The target was a lipopolysaccharide kinase (Kdo/WaaP) family protein from Pseudofulvimonas gallinarii.

Target sequence: MRRLHALGLPVPMPVAARYQRSGLAYTADLLTCLIPDATPLAVLLADDGSGQDNTLESVARSIAAMHARQVWHADLNAHNILVDREGRAWLIDFDRAREHVESPVQLAGNLHRLLRSLRKLLPPQRLADVEAVWPRFIDSYRRALATT

Starting minibinder sequence: EDEEEEFEELAEKLIKMLKGMPLKEAPVFLFEVDEKLDEIVPEIDEEEEDEIMDELFEVAAELFKDEEEKAEALLDRLMAGGFSDAIEEILEEQ

Modelled complex:
């Protein structure tokens, strides 16, 4: 983790990749044990909207860091994003990820996939709260990409 | 069962429409398909819908390769502002 963070990658790459092959739901539970107090984004947004702006800001920065390295995530959804007790967002499940994806249009498809996941997972009240801040999420993503 | 062939045929039809439309309409088409696909094909599951949409975005990326900043900006506005507002802005710029 610290070595990958020092390289500017916001992902638990070696450990998370090995555990993802055991199954997504089981892997997420195991990674939660390895990353102190880590909770899937899907659980955080569905149960309590408190602090969602800070959480979504962190998610935006982590996705931007991934896209700045030209990595496209084949399964970017609210279950594949873990948030630790310090509010840091971790991306998991890179089994089918693609590298060297340069097209901004194709990379934007990752963001659309995440929004679509939330539309299917969240109760209407929670979804309305998330949609209200989604413009700020996009702005955060853009700013993070520009500084990377 | 013919469901897999049905969804492949649907994907092919959507790709043909995307390639045949004016380029500035493609972002609107992508989001309209995403919103209406479960209405048009109620038996489609999340994985099948995701696969169709991923393929459409990949095709769109090739179509937009010379205008990527404009395409990215339109996609961002559609995600942030909803279909109706973004569509009106696009039409008024004409």
């Amino acid at each position: 983790m610290r070595r990958l963070h020092a390289l500017g990658l916001p992902v638990p790459m070696p450990v998370a990749a090995r555990y993802q092959r055991s199954g997504l739901a089981y892997t997420a539970d195991l990674l939660t044990c390895l990353i102190p107090d880590a909770t899937p984004l899907a659980v955080l947004l569905a149960d309590d909207g408190s602090g969602q702006d800070n959480t979504l800001e962190s998610v935006a920065r982590s996705i931007a860091a991934m896209h700045a390295r030209q990595v496209w995530h084949a399964d970017l959804n609210a279950h594949n994003i873990l948030v630790d007790r310090e509010g840091r967002a971790w991306l998991i499940d890179f089994d089918r990820a693609r590298e060297h994806v340069e097209s901004p249009v194709q990379l934007a498809g990752n963001l659309h996939r995440l929004l679509r996941s939330l539309r299917k997972l969240l109760p209407p009240q929670r979804l309305a709260d998330v949609e209200a801040v989604w413009p700020r999420f996009i702005d955060s993503y853009r700013r993070a990409l520009a500084t990377t | 069962e013919d469901e897999e062939e049905e969804f492949e045929e649907l994907a092919e039809k959507l790709i043909k429409m995307l390639k045949g439309m004016p380029l500035k309409e493609a972002p609107v088409f992508l989001f309209e398909v995403d919103e209406k696909l479960d209405e048009i094909v109620p038996e489609i599951d999340e994985e099948e819908e995701d696969e169709i949409m991923d393929e459409l975005f990949e095709v769109a990326a090739e179509l937009f390769k010379d205008e990527e900043e404009k395409a990215e900006a339109l996609l961002d506005r559609l995600m942030a502002g909803g279909f109706s507002d973004a569509i009106e802005e696009i039409l008024e710029e004409q």

All structures and binding effects described here were predicted by computation, and none was measured.

## Mutant 1: positions 31 and 58

Changing the binder's phenylalanine 31 to leucine and glutamate 58 to glutamine weakened predicted binding. In the starting design, the first incumbent, Phe31 on helix 2 lay against target His112, and Glu58 on helix 3 formed a salt bridge with target Arg98. Neutral glutamine could not supply that charge pairing, a possible cost, but the mutant's placement was too uncertain to show new contacts.

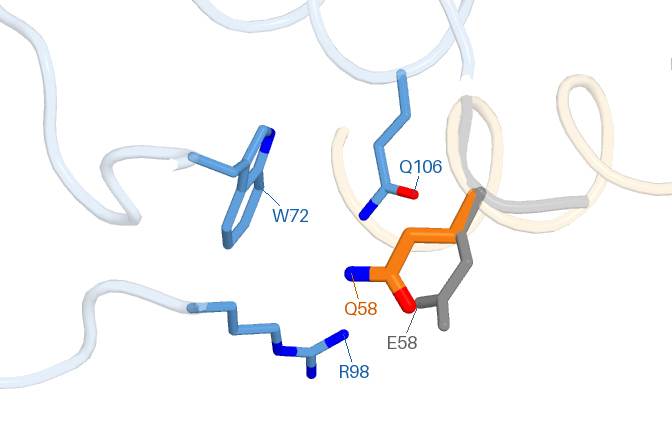
Glutamate 58 to glutamine, with the old side chain gray, the new one orange, and target Trp72, Arg98 and Gln106 blue. These views use one predicted model apiece and draw its polar contacts as dashes; the text follows the consensus of the predictions, so the two can differ.

## Mutant 2: positions 31, 53 and 58

Phenylalanine 31 to glutamate, methionine 53 to arginine and glutamate 58 to arginine also gave weaker predicted binding. No reliable complex emerged. Met53 had grazed target His112 and Arg116, and Glu58 had paired with target Arg98, so the new arginines may have met repelling positive charges.

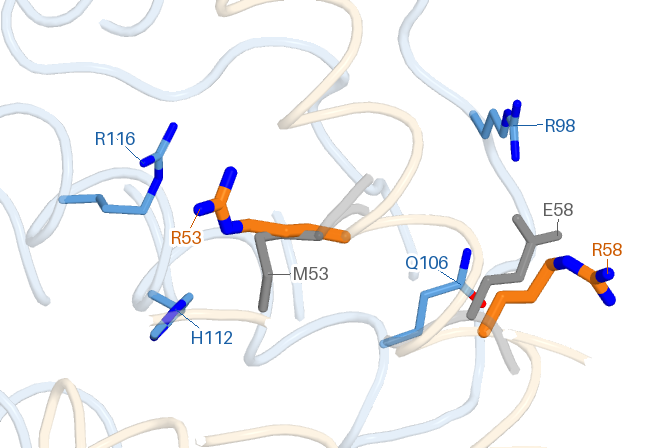
Glutamate 58 to arginine and methionine 53 to arginine, with target Arg98, Gln106, His112 and Arg116.

## Mutant 3: positions 34 and 72

With aspartate 34 to glutamate and glutamate 72 to aspartate, predicted binding was weaker. Asp34 had hydrogen-bonded to target His112 and paired with target Arg116 and Arg119, while Glu72 on helix 4 reached target Pro104 and Arg142. Both mutations preserved charge, suggesting that side-chain length mattered, although the mutant could not be placed with confidence.

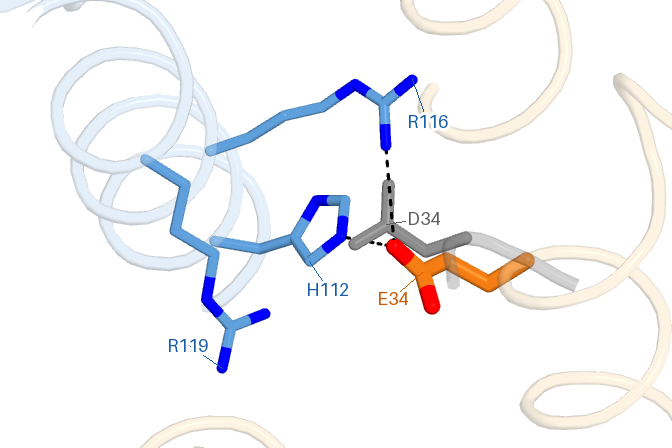
Aspartate 34 to glutamate, with target His112, Arg116 and Arg119.

## Mutant 4: positions 31 and 49

Phenylalanine 31 to leucine with glutamate 49 to aspartate left predicted binding about the same, and the incumbent stayed. Leu31 only brushed target His112. On helix 3, the shorter Asp49 kept the salt bridge to target Arg116 but lost the one to Lys120, which therefore seemed dispensable.

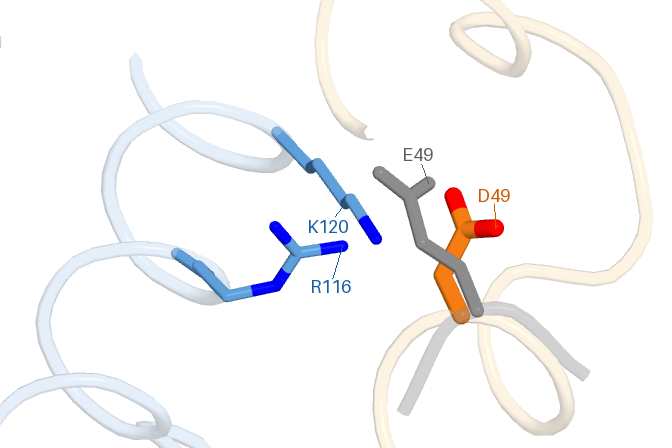
Glutamate 49 to aspartate, with target Arg116 and Lys120.

## Mutant 5: positions 35 and 49

Glutamate 35 to proline and glutamate 49 to arginine made predicted binding far stronger, and this mutant became the incumbent. The contacts did not explain the gain. Position 35 on helix 2 had no lasting target contact before or after. Arg49 gave up salt bridges to target Arg116 and Lys120 and lay against Arg116 despite their like charges, while binder Asp34 lost its bridge to target Arg119. Neither mutation could be credited alone.

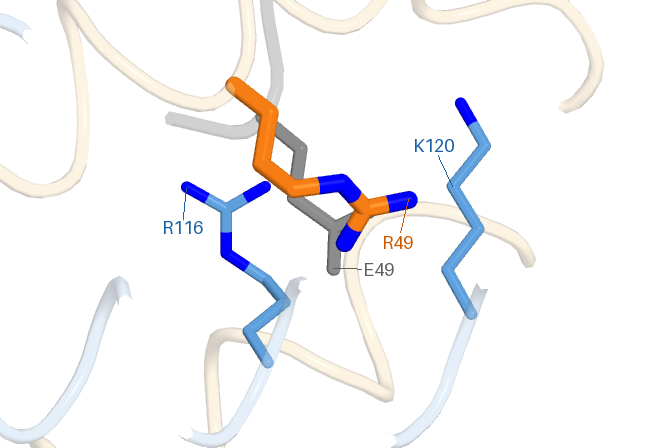
Glutamate 49 to arginine, with target Arg116 and Lys120.

## Mutant 6: positions 46, 57 and 80

The next mutant combined glutamate 46 to aspartate, phenylalanine 57 to tryptophan and alanine 80 to proline. Predicted binding was far weaker. On helix 3, Asp46 still paired with target Lys120 but no longer with Arg116, and Trp57 added target Ala108 to the Val105, Gly109 and His112 patch that phenylalanine had covered. Position 80 shifted from target Pro135 to Leu115, Glu131 and Trp134. The larger ring, or a proline distorting helix 4, may have unsettled the fit.

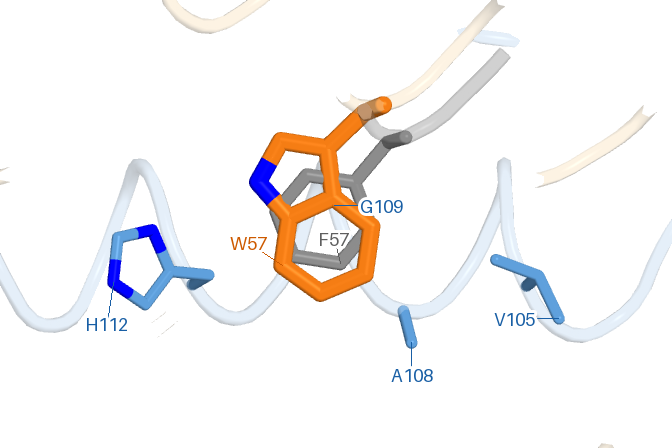
Phenylalanine 57 to tryptophan, with target Val105, Ala108, Gly109 and His112.

## Mutant 7: positions 49 and 72

Arginine 49 to glutamine and glutamate 72 to valine strengthened predicted binding, and both were carried forward. Gln49 hydrogen-bonded to target Arg116 and Lys120, plausibly relieving charge repulsion. Val72 gave up the salt bridge to target Arg142 and rested on target Pro104 and Val105, a nonpolar surface suited to a small hydrophobic side chain.

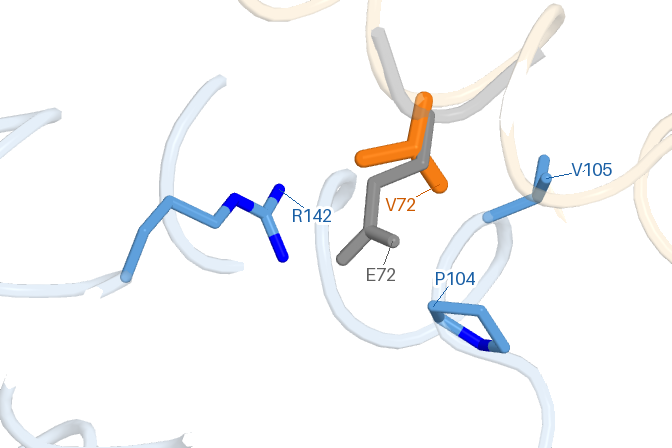
Glutamate 72 to valine, with target Pro104, Val105 and Arg142.

## Mutant 8: positions 60 and 84

Alanine 60 to leucine and serine 84 to glutamate produced a new incumbent with stronger predicted binding. Ala60 on helix 3 had scarcely reached target Val105, whereas leucine packed against it, probably burying more nonpolar surface. Glu84 on helix 5 made no persistent target contact, but a contribution could not be excluded. Binder Asp38 also gained a salt bridge to target Lys120.

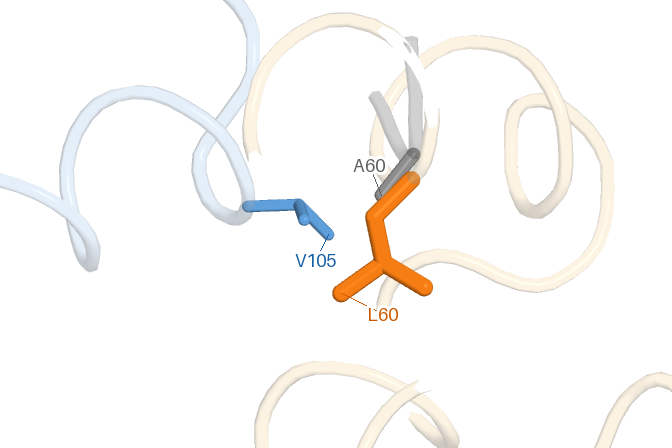
Alanine 60 to leucine, with target Val105.

## Mutant 9: positions 6, 32 and 46

After glutamate 6 to leucine, glutamate 32 to alanine and glutamate 46 to aspartate, predicted binding was essentially unchanged, so the incumbent remained. Positions 6 and 32, on helices 1 and 2, did not engage the target, and the shorter acid at 46 preserved both packing and charge pairing with target Lys120.

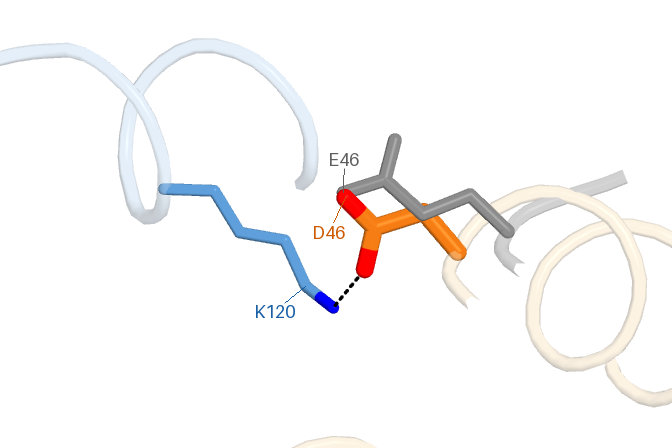
Glutamate 46 to aspartate, with target Lys120.

## Mutant 10: positions 40, 46 and 87

Isoleucine 40 to leucine, glutamate 46 to aspartate and isoleucine 87 to alanine gave stronger predicted binding, and all were kept. Asp46 met target Lys120 as glutamate had, while positions 40 and 87 stayed off the interface. Binder Glu58 gained contact with target Gln106, and binder Asp38 lost its bridge to target Lys120. These shifts offered no clear explanation, though the binder's helices may have settled differently.

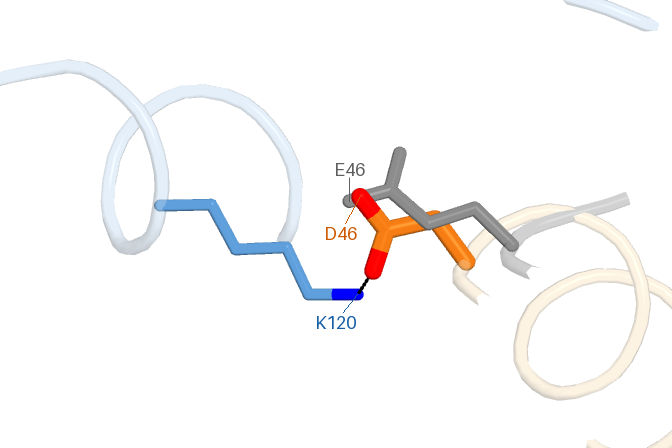
Glutamate 46 to aspartate, shown with target Lys120.

## Mutant 11: positions 31 and 37

Phenylalanine 31 to leucine together with leucine 37 to histidine left predicted binding far weaker. Position 31 lost target His112, and position 37 its light touch on target Arg116. Between them on helix 2, Asp34 lost its hydrogen bond and salt bridge to those same residues. Because Leu31 had been tolerated in mutant 4, the more polar His37, or the combination, was the likelier cause.

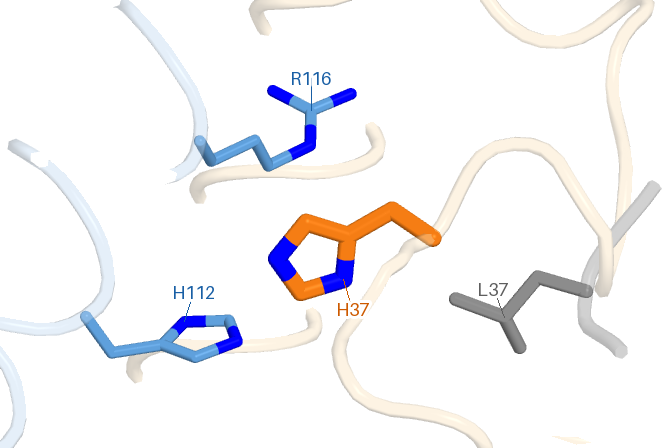
Leucine 37 to histidine, with target His112 and Arg116 and the old binder superimposed on the new pose.

## Mutant 12: positions 31, 49 and 72

This mutant carried phenylalanine 31 to tyrosine, glutamine 49 to valine and valine 72 to tryptophan, and its predicted binding was much weaker. Tyr31 did not hold onto target His112, and Val49 touched target Arg116 without glutamine's hydrogen bonds. Binder Trp72 left target Pro104 for Ala108, Tyr141 and Arg142. Its bulk may have displaced helix 4, where Asp76 and Met79 lost packing, but the mutations' effects could not be separated.

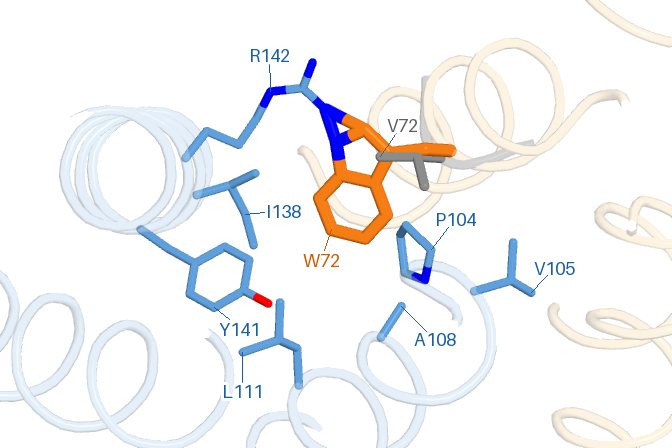
Valine 72 to tryptophan, with target residues including Pro104, Ala108, Tyr141 and Arg142.

## Mutant 13: positions 31 and 46

Phenylalanine 31 to leucine and aspartate 46 to leucine made little difference to predicted binding, and neither was adopted. Leu31 maintained contact with target His112. Leu46 lay along target Lys120 without a salt bridge, while binder Asp38 picked one up with that lysine, perhaps compensating.

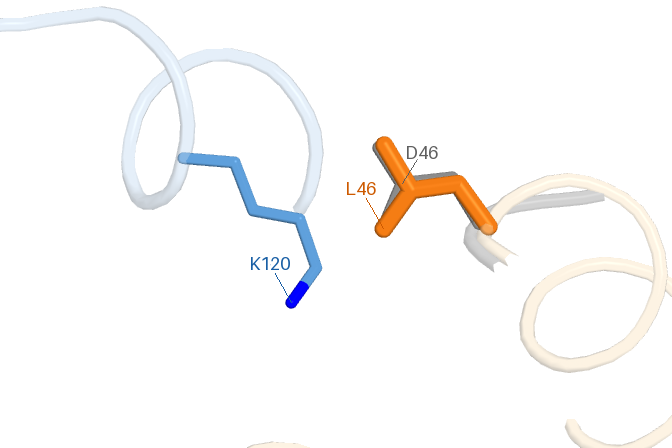
Aspartate 46 to leucine, with target Lys120.

## Mutant 14: positions 31, 60 and 61

Combining phenylalanine 31 to leucine, leucine 60 to glutamate and alanine 61 to isoleucine weakened predicted binding sharply. Leu60 and Ala61 had both rested on target Val105. A charge beside that nonpolar residue, or crowding by the branched isoleucine, could have spoiled the fit, but there was no trustworthy model of the complex to check.

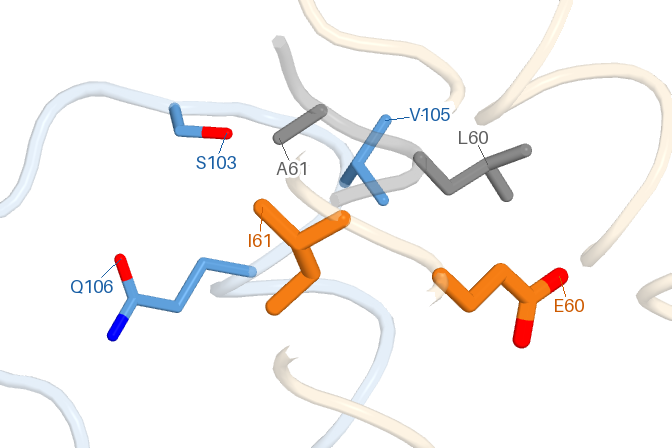
Alanine 61 to isoleucine and leucine 60 to glutamate, with target Ser103, Val105 and Gln106.

## Mutant 15: positions 20, 80, 82 and 86

Glycine 20 to lysine, alanine 80 to threonine, glycine 82 to proline and alanine 86 to valine yielded stronger predicted binding, and the mutant replaced the incumbent. Of these positions, only 80 steadily touched the target, where threonine extended alanine's contact with Pro135 to Trp134 and Ile138. That broader packing may have helped, as may stiffening from the replacement of flexible glycines in helix 1 and the loop after helix 4.

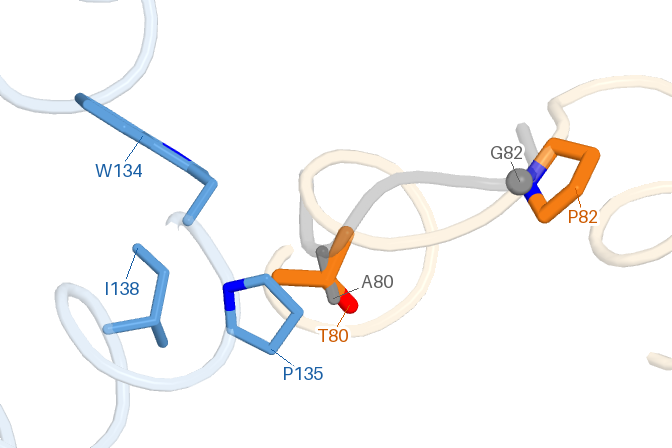
Alanine 80 to threonine and glycine 82 to proline, with target Trp134, Pro135 and Ile138.

## Mutant 16: positions 51, 55 and 68

With glutamate 51 to glutamine, glutamate 55 to glutamine and glutamate 68 to alanine, predicted binding became far weaker. Local contacts did not account for this: positions 51 and 55 had no stable target partner, and Ala68 still touched target Pro104. Farther away, binder Phe31 and Asp34 lost their respective packing and hydrogen bond with target His112. Removing negative charge may have reduced attraction to this arginine-rich surface.

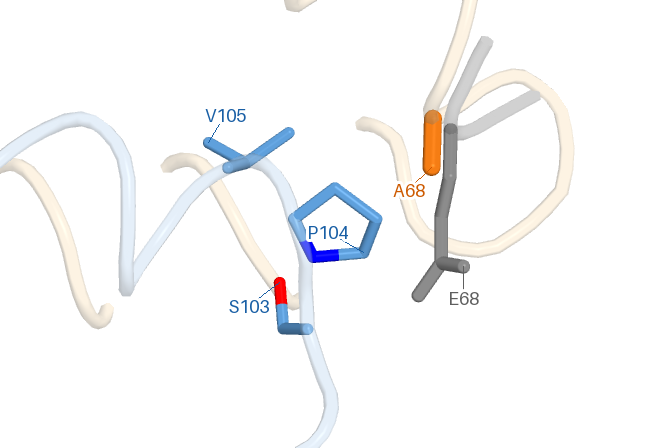
Glutamate 68 to alanine, with target Ser103, Pro104 and Val105.

## Mutant 17: positions 34, 54, 58 and 72

Aspartate 34 to glutamate, aspartate 54 to proline, glutamate 58 to aspartate and valine 72 to alanine resulted in much weaker predicted binding. The mutant had no dependable placement. Asp54 had touched target Trp72 and paired with target Arg113, so proline removed a charge partner and probably disturbed helix 3. The other mutations changed the reach of side chains facing target His112, Arg116, Arg98 and Pro104, and could also have contributed.

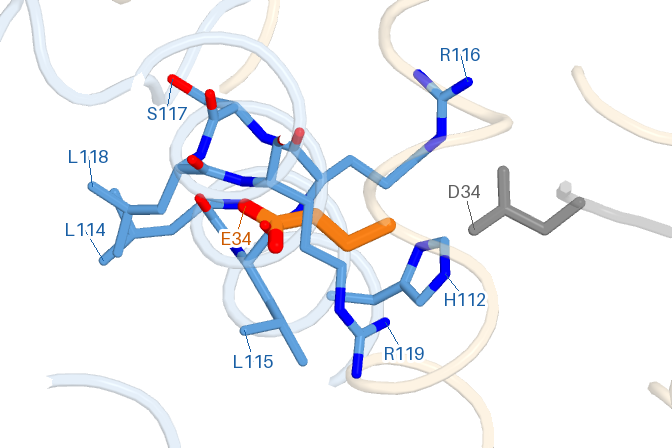
Aspartate 34 to glutamate, with the mutant superimposed on the earlier design's pose and target residues including His112, Arg116 and Arg119.

## Mutant 18: positions 37 and 75

Leucine 37 to isoleucine and leucine 75 to serine greatly weakened predicted binding. Ile37 no longer brushed target Arg116. On helix 4, Leu75 had covered target Val105, whereas the small, polar serine met target Pro104 and neighboring contacts rearranged. Lost hydrophobic packing was a plausible cause, although mutant 11 had also fared badly when Leu37 was replaced.

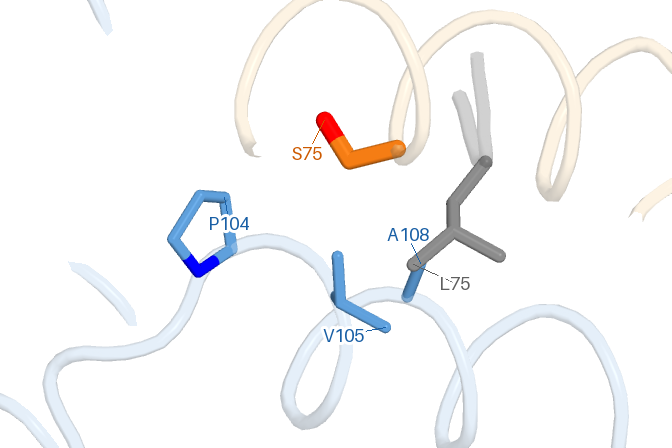
Leucine 75 to serine, with target Pro104, Val105 and Ala108 and the old binder superimposed on the new pose.

## What the predictions favored

The best design overall was mutant 15, which also inherited the surviving mutations of mutants 5, 7, 8 and 10. Its interface was confidently modelled, and its predicted binding was far stronger than that of the starting design.

Final sequence: EDEEEEFEELAEKLIKMLKKMPLKEAPVFLFEVDPKLDELVPEIDDEEQDEIMDELFEVLAELFKDEEEKAVALLDRLMTGPFEDVAEEILEEQ

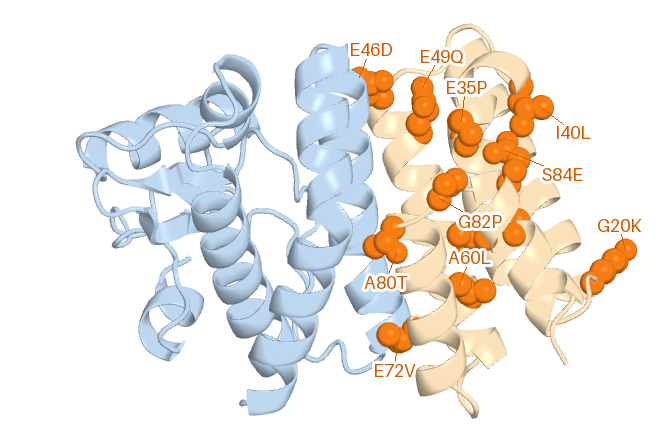
The whole final complex, with the target pale blue, the binder pale orange and side chains that differ from the start as orange spheres.

The predictions favored acidic and polar side chains opposite the target's basic residues. Binder Asp34, Asp50 and Asp54 engaged the target's Arg113 and Arg116 patch, while binder Glu58 and Asp76 paired with target Arg98 and Arg142, respectively. Not every salt bridge was needed: neutral, hydrogen-bonding glutamine served at binder position 49, and position 46 accepted either acid or leucine.

They also favored moderately sized nonpolar side chains around target Pro104 and Val105, supplied by binder Leu60, Ala61, Val72 and Leu75. Binder Phe31, Met53, Phe57 and Met79 surrounded target His112, with leucine sometimes tolerated at 31, and binder Thr80 fitted against target Trp134, Pro135 and Ile138.

The warnings all came from combined mutations, so each remained tentative. On the binder, the predictions disfavored tryptophan at 57 or 72, proline at 54 or 80, charged or polar replacements at 60 or 75, lengthening Asp34 and replacing Leu37. They also went against arginines at 53 and 58, and against stripping away several acids at once, even ones with no salt bridge to the target.